Biochemist: The target is a bacterial PIN domain-containing protein: MDFSKKITIIDTNVVLRYLLRDHEEFYLEAEALFDKAFSGKSKIFLFDTVIAEVVYVLSGLYKVKRQEIAQVLTELLKAKGIITIDKDILLDALKIFAEKNLDFVDSLLCAYGRKYQVISFDKKVKKCVQEIHTKDK

The starting antibody Fv, with its heavy chain (HC) and light chain (LC) each numbered sequentially, is: VH: EVKLEESGAELVRPGASVTLSCAASGYTFDYLRMHWVKQPPVGGLEWIGTLNYGSGEAAYNQNFKGRATLTADKSSSTAYMELRSLTSEDSAVYYCTREAKPGDSPLQYYFPEYWGQGTSVTVSS VL: DIQMTQSPSSLSASLGGKVTITCQSSQDIVLRLGWYQHKPGKGPRLLIHYAFYLQPDIPSRFSGSGSGRDYSFSISNLEPEDTATYYCLQGLNGRVTFGAGTKLELK

Predicted starting complex, target first:
């Protein structure tokens, strides 16, 4: 059986239970899902919106520091078996989120400026996109 | 306060089996994992296996697969490790350890934190 | 199983100095790394969990860092009580692997 073709889509709460371990039964279920992915037996797809909601909940409700959030999610996204629409953009967005004091949605918007024209009425986002363009030289 | 009390020293012959016990007190979550760890006279710590109290599921280091069996009695809060087909290389101190929620960060996973004092097993002819 | 390569196997250092110990895993372990102190006649003591976070009552002169497969542990302002063997432990998804250990001696 070729598990490399098996893609599981998970929601925000599965990621949160795995990262917070605040509900042991759900944690063990999430752990088993991630273990299969990390070992190469399956793939887990994460929507950008799921990552954004995870960031929002960790920072707002649980008061996790932005640098810690960025570090933990970066390591999760880099792990074997984890797939997203554009991983490099998400990793850049997490780096921006940690460094530039933008919320995560604005950080993601800025990160997309590497590949696409980004139009924003927010001065902080405009500045961030301009900085990305000058660094991409 | 969680405490782990391990059974006493064992002197056994090659080819025999031994069963070690680890009694927990100070009660914590039943579903927390218990691990068994070997410390040989020379060398470092080696994980033997893990038992989830709640589910009864166990996972084993490949080096001990087929020779080790982890069980528990929830009514007495006691974990057991049976180690079979003993050789002189099994002479070691054996620890039980229970994971616990570490630290102050909301981002957590449990690490082995509570350790028994160790049980010495000597395998000699 | 995940292999952990710990370096060095032993260290000799002066009081008040600083030492660094490293561990490398055979695969990504997603910050599932702990650092332990082990003294004769006692069970191991957890110092740092989740690669970075000090356990309660552990002095800030202990620190951890790392990502992916490469992790480091440091002790600054070495004190006589720091003489011990130190281990890294990976605990990804309920399976455990120890590094080989680093014996620290103070001059």
């Amino acid at each position: 059986m070729d598990f490399s073709k098996k893609i599981t889509i998970i929601d925000t709460n599965v990621v949160l239970r795995y990262l917070l371990r605040d509900h042991e039964e759900f944690y063990l279920e999430a752990e088993a899902l991630f273990d299969k992915a990390f070992s190469g037996k399956s793939k887990i797809f994460l929507f950008d919106t799921v990552i954004a909601e995870v960031v929002y909940v960790l920072s707002g409700l649980y008061k996790v520091k932005r640098q810690e959030i960025a570090q933990v999610l970066t390591e999760l996204l880099k792990a074997k078996g984890i797939i997203t629409i554009d991983k490099d953009i998400l990793l850049d967005a997490l780096k921006i989120f940690a460094e530039k004091n933008l919320d995560f949605v604005d950080s993601l918007l800025c990160a997309y400026g590497r590949k696409y024209q980004v139009i924003s009425f927010d001065k902080k986002v405009k500045k961030c996109v301009q900085e990305i363009h000058t660094k991409d030289k | 306060e969680v405490k782990l009390e391990e059974s006493g020293a064992e002197l056994v012959r090659p080819g025999a089996s031994v069963t070690l016990s680890c009694a927990a007190s100070g009660y914590t979550f039943d579903y927390l994992r218990m691990h068994w760890v070997k410390q040989p006279p020379v060398g470092g710590l080696e994980w033997i296996g893990t038992l989830n109290y709640g589910s009864g599921e166990a996972a084993y280091n490949q080096n001990f697969k087929g020779r080790a069996t982890l069980t528990a009695d929830k009514s007495s809060s006691t974990a057991y490790m049976e180690l079979r087909s003993l050789t002189s290389e099994d002479s070691a101190v054996y620890y039980c350890t229970r994971e616990a929620k570490p630290g102050d960060s909301p981002l957590q996973y449990y690490f082995p934190e509570y350790w028994g004092q160790g049980t010495s097993v000597t395998v000699s002819s | 199983d995940i292999q952990m390569t710990q370096s060095p196997s032993s260290l000799s250092a002066s009081l008040g100095g600083k030492v660094t110990i490293t561990c490398q895993s055979s695969q990504d372990i997603v910050l599932r790394l702990g650092w332990y102190q082990h003294k004769p006649g006692k069970g191991p003591r957890l110092l740092i969990h989740y690669a970075f976070y000090l356990q309660p009552d552990i002095p800030s002169r202990f620190s951890g860092s790392g990502s992916g497969r490469d992790y480091s542990f440091s002790i600054s302002n070495l004190e006589p009580e720091d003489t011990a063997t130190y281990y890294c432990l990976q605990g990804l998804n309920g399976r455990v692997t120890f590094g080989a250990g680093t014996k620290l001696e103070l001059k």

Structural biologist: All structures and effects on binding here are computed estimates, untested by experiment.

Biochemist: The first step is HC P106L + LC L92K. The proline rests against target Y62 and V64, the leucine against target F38. What happens to binding?

Structural biologist: Binding probably deteriorates sharply, and no reliable pose emerges. Losing proline may loosen the HC's third binding loop, while lysine puts a charge beside an aromatic ring. Either could be responsible.

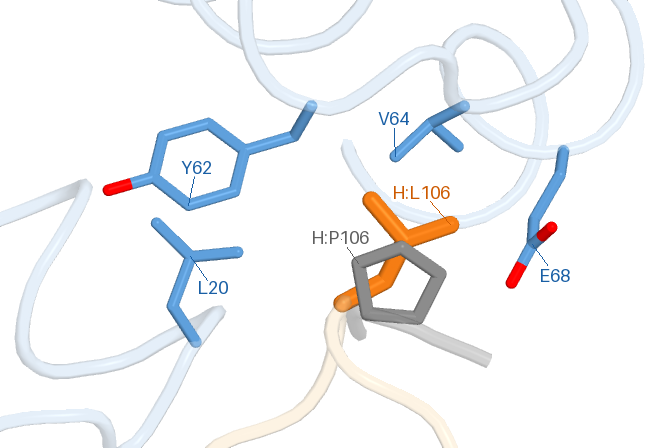
HC P106L is overlaid on the starting pose near target L20, Y62, V64 and E68, with the old side chain gray, the new one orange and target residues blue. Each close-up shows one of several predicted models, with close polar atoms joined by dashes; the description keeps to bonds found in a majority of the models.

Biochemist: HC A58 has no stable contact with the target. My claim is that HC A58T binds better than the incumbent. Agree or disagree?

Structural biologist: Disagree; it's predicted to be about equal, so we keep the starting design. Threonine doesn't engage the target either, which probably explains the indifference.

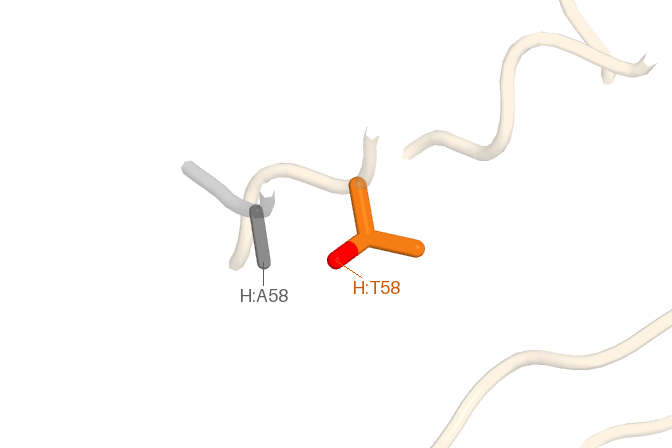
HC A58T is shown with no target residue near enough to draw.

Biochemist: Next is HC L107Y + LC N93R. The leucine nestles among target L19, L58, V64, E68 and V72. The asparagine lies against target E31 and D35, hydrogen-bonding to D35. What happens to affinity?

Structural biologist: Predicted affinity falls steeply, and the complex can't be placed with confidence. Tyrosine may be too bulky and polar for that largely aliphatic pocket. Arginine suits the nearby acids in charge, but may be too long to replace asparagine.

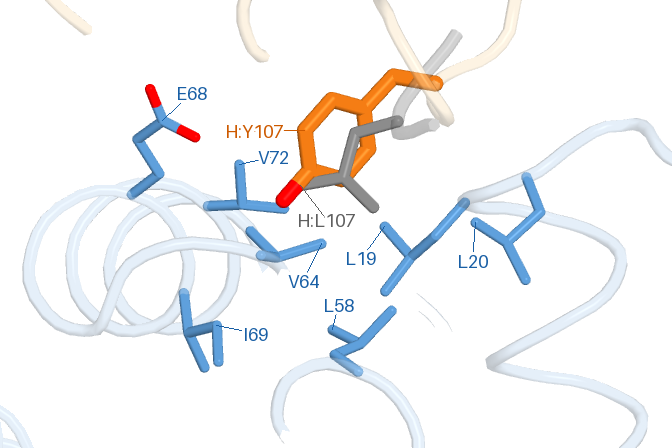
HC L107Y is shown with target L19, L20, L58, V64, E68, I69 and V72.

Biochemist: HC Q108 makes a backbone-to-backbone hydrogen bond with target L19. Would you label HC Q108L a gain, a loss or neutral?

Structural biologist: Neutral, by prediction, and it isn't kept. Leucine only grazes target E68, and the backbone bond is no longer seen, suggesting that this bond is dispensable.

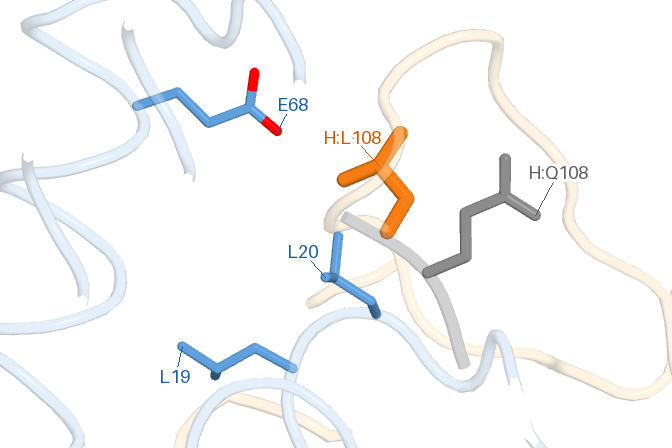
HC Q108L is shown with target L19, L20 and E68.

Biochemist: Take HC G54K + LC V30I. The glycine makes no lasting target contact, and the valine sits against target F38 and E75. Is the pair likely to make the binder stickier?

Structural biologist: Yes, likely stickier, and this becomes the incumbent. Isoleucine keeps both neighbors, and its extra carbon may fill the space better. Lysine finds no steady partner, though it could favor this acidic surface from a distance. I can't divide the credit. The gain comes despite LC R32 losing its hydrogen bond to target Y18 and LC Y53 its packing against target E68.

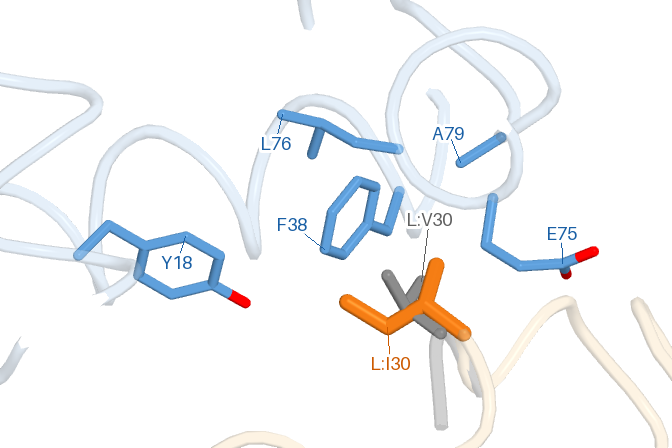
LC V30I is shown with target Y18, F38, E75, L76 and A79.

Biochemist: In this incumbent, HC S105 hydrogen-bonds to target E68, and LC Y53 to target Q71. Should HC S105D + LC Y53F be considered a gain-of-binding variant?

Structural biologist: No, it's predicted to lose binding, so we drop it. Aspartate holds no contact and may be repelled by target E68. Phenylalanine leans on that glutamate but lacks the hydroxyl to bond with target Q71. Elsewhere, new hydrogen bonds to target Y18 appear as those to target E24 and K80 vanish, so the cause may be spread out.

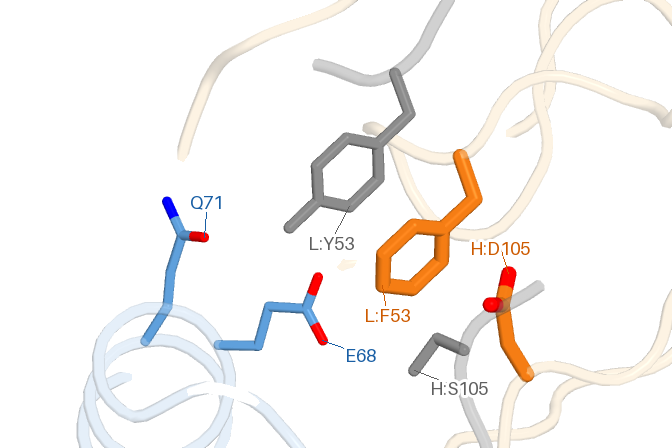
LC Y53F and HC S105D are shown with target E68 and Q71.

Biochemist: HC L107 occupies its pocket by target L19 and V72, and HC Y109 hydrogen-bonds to target E68. What happens to binding with HC L107Y + HC Y109K?

Structural biologist: Binding probably deteriorates severely, with no dependable pose. Both variants carrying HC L107Y fare badly, which casts suspicion on crowding in the pocket. Still, neither isolates it, and removing the ring at HC 109 could also unsettle the loop.

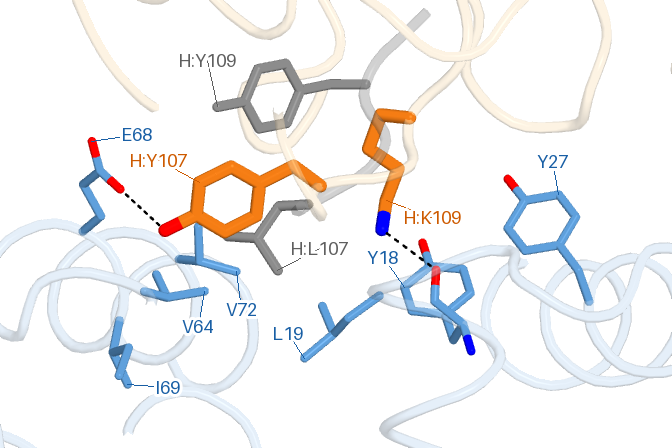
HC L107Y and HC Y109K are shown with target Y18, L19, Y27, V64, E68, I69 and V72.

Biochemist: HC Y110 lies against target R21. LC D28 touches target A79 and hydrogen-bonds to the backbone of target K80. I claim HC Y110M + LC D28E beats the incumbent. Do you agree?

Structural biologist: I disagree; it's predicted to bind far worse. Methionine still meets target R21 and glutamate still meets target A79, but the bond to K80 disappears, as does one from HC N52 to target E24. Glutamate may overreach, and methionine offers arginine no aromatic face. With new hydrogen bonds forming to target Y18 and E31, the contacts only partly explain so large a drop.

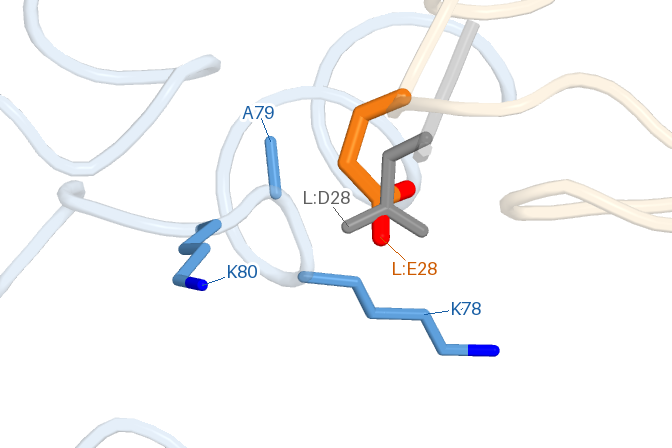
LC D28E is shown with target K78, A79 and K80.

Biochemist: HC Y31 rests on target E24. What happens to affinity with HC Y31L?

Structural biologist: Predicted affinity holds steady, and the incumbent stays. Leucine just brushes target R21 and E24. LC N93 gains a hydrogen bond to target Y18, while contacts with target L20 and Q71 lapse. The tyrosine ring seems to contribute little.

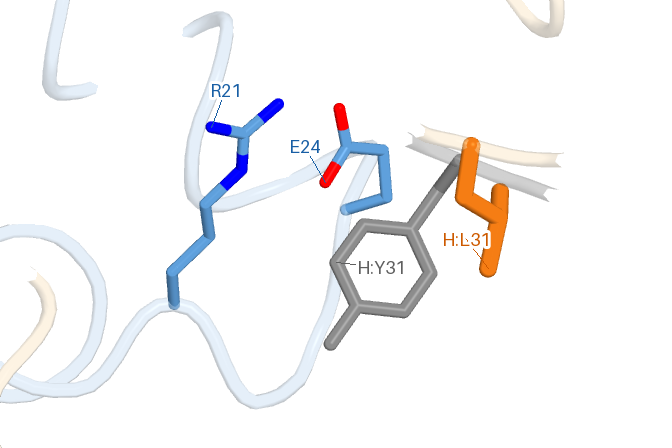
HC Y31L is shown with target R21 and E24.

Biochemist: Now HC L107G + LC R32Y. The leucine fills its pocket, while the arginine only skims target Y18 and Y27. Gain, loss or neutral?

Structural biologist: A large predicted loss, without a trustworthy pose. Glycine would empty the pocket and make the loop floppier, a plausible cause, though a rigid tyrosine at LC 32 may also fit poorly.

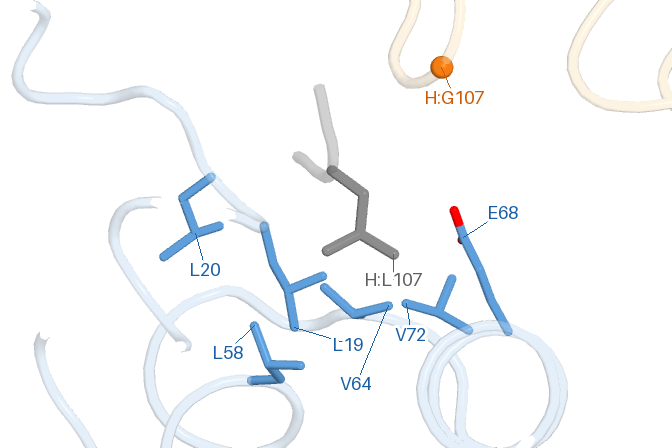
HC L107G is overlaid on the incumbent's pose near target L19, L20, L58, V64, E68 and V72.

Biochemist: HC Y31 contacts target E24, and LC I30 contacts target F38 and E75. Is HC Y31T + LC I30N likely to be stickier?

Structural biologist: No, likely much less sticky, and the model settles on no convincing arrangement. Since HC 31 tolerates losing its ring, I suspect the asparagine, which puts a polar amide where hydrocarbon meets target F38. Threonine isn't tried alone, so that remains an inference.

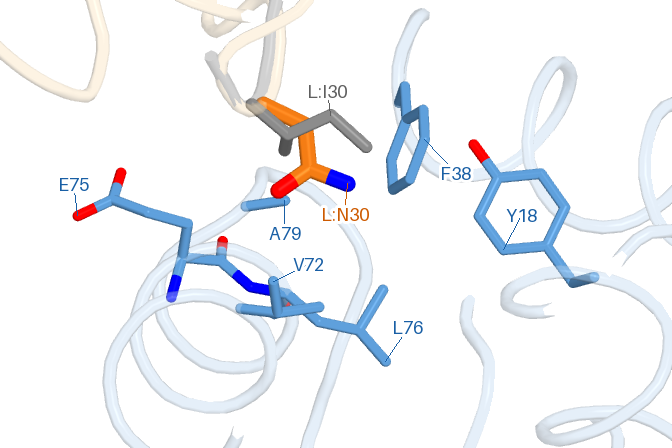
LC I30N is shown with target Y18, F38, V72, E75, L76 and A79.

Biochemist: HC R33 forms a salt bridge with target E31 but sits near the like-charged target R21. LC R32 lightly touches target Y18 and Y27. Does HC R33L + LC R32Q count as a gain-of-binding variant?

Structural biologist: No, it's expected to lose binding heavily, and its pose is uncertain. Any relief from repulsion apparently doesn't compensate for removing two positive charges facing a target rich in acids. Which arginine matters more is unresolved.

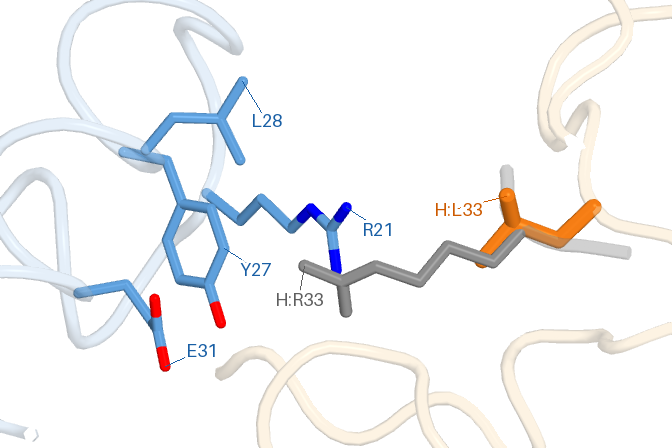
HC R33L is shown with target R21, Y27, L28 and E31.

Biochemist: In the incumbent, HC Q108 has its backbone bond to target L19 and also presses against target L20 and R21. What happens to binding with HC Q108S?

Structural biologist: Binding probably stays level, so glutamine remains. Serine keeps the backbone bond and the L20 contact but not the one with R21, and LC N93 picks up a hydrogen bond to target Y18. With leucine also tolerated, this side chain appears to matter little.

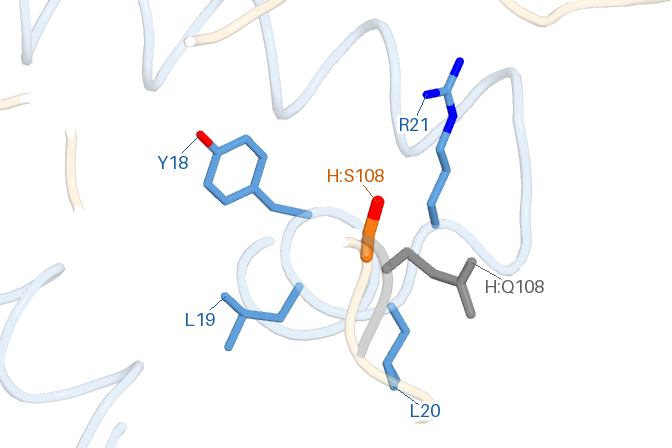
HC Q108S is shown with target Y18, L19, L20 and R21.

Biochemist: Back to HC Y31, which lies against target E24. The claim is that HC Y31D outperforms the incumbent. Agree or disagree?

Structural biologist: Agree, it's predicted to bind better and becomes the incumbent. Aspartate itself has no steady target contact. Instead, LC Q27 gains a hydrogen bond to target D35, LC D28 meets target F38, and LC R32 bonds to the backbone of target Y18. HC R33 loses its salt bridge, and HC Q108 its hold on target L19 and L20. Perhaps the binder settles toward its LC side. Leucine gives no such gain, so removing the ring seems insufficient by itself.

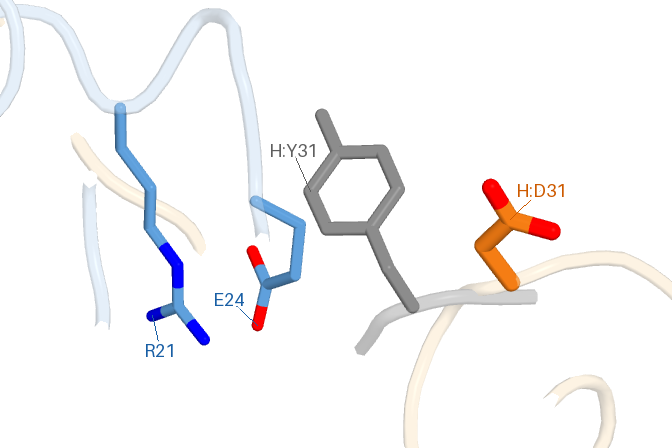
HC Y31D is shown with target R21 and E24.

Biochemist: Neither HC Y53 nor HC E57 consistently touches the target. What happens to affinity with HC Y53P + HC E57L?

Structural biologist: Predicted affinity falls, and the pair is dropped. Proline makes no stable contact, and leucine only glances off target L28. LC Q27 and LC L92 gain packing on target S39 and F38, respectively, but LC D28 leaves F38 and LC R32 loses a hydrogen bond to target Y27. Proline may distort its loop, though the contacts offer no clear explanation.

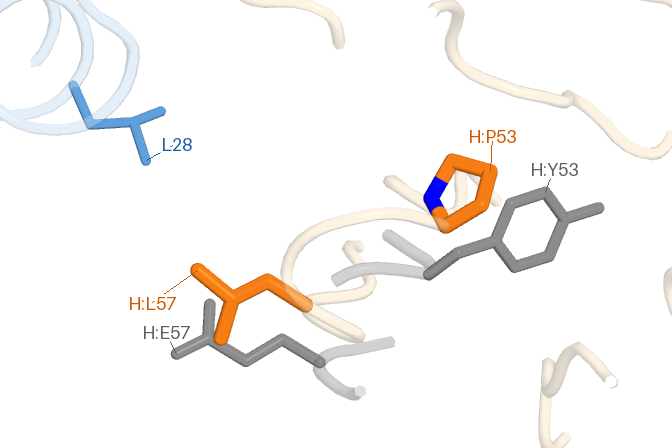
HC E57L and HC Y53P are shown with target L28.

Biochemist: Which design comes out best overall?

Structural biologist: The one carrying HC Y31D + HC G54K + LC V30I, predicted to bind far better than the start, with moderate confidence in its interface: VH: EVKLEESGAELVRPGASVTLSCAASGYTFDDLRMHWVKQPPVGGLEWIGTLNYKSGEAAYNQNFKGRATLTADKSSSTAYMELRSLTSEDSAVYYCTREAKPGDSPLQYYFPEYWGQGTSVTVSS VL: DIQMTQSPSSLSASLGGKVTITCQSSQDIILRLGWYQHKPGKGPRLLIHYAFYLQPDIPSRFSGSGSGRDYSFSISNLEPEDTATYYCLQGLNGRVTFGAGTKLELK

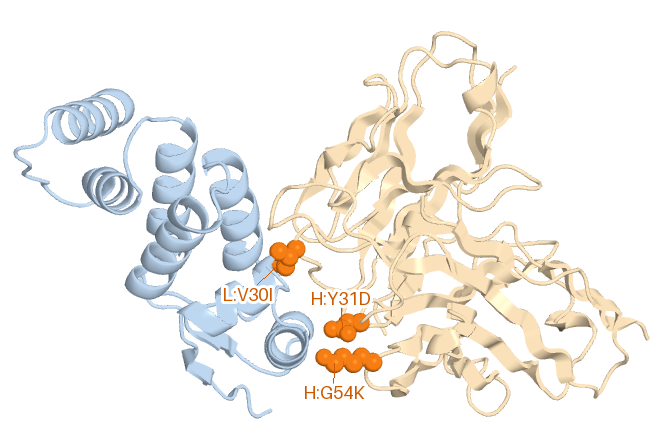
The final complex is shown with the target pale blue, the binder pale orange and side chains that differ from the start as orange spheres.

Biochemist: So what does this target want from a binder?

Structural biologist: The predictions favor two hydrophobic anchors: HC L107 among target L19, L58, V64 and V72, supported by HC P106, and LC I30 against target F38, E75 and L76. Around them they favor short polar partners, with HC S105 bonding to target E68, LC D28 to the K80 backbone, and LC Q27 and N93 to target D35. They also favor keeping LC R32 by target Y18 and Y27, HC R33 and the aromatic HC Y110, and placing aspartate at HC 31. HC 58 and 108 look tolerant.

They argue against resizing HC L107, making LC 30 polar, putting an acid beside target E68, lengthening LC D28 or removing both arginines. Those warnings all come from paired substitutions, so each is provisional.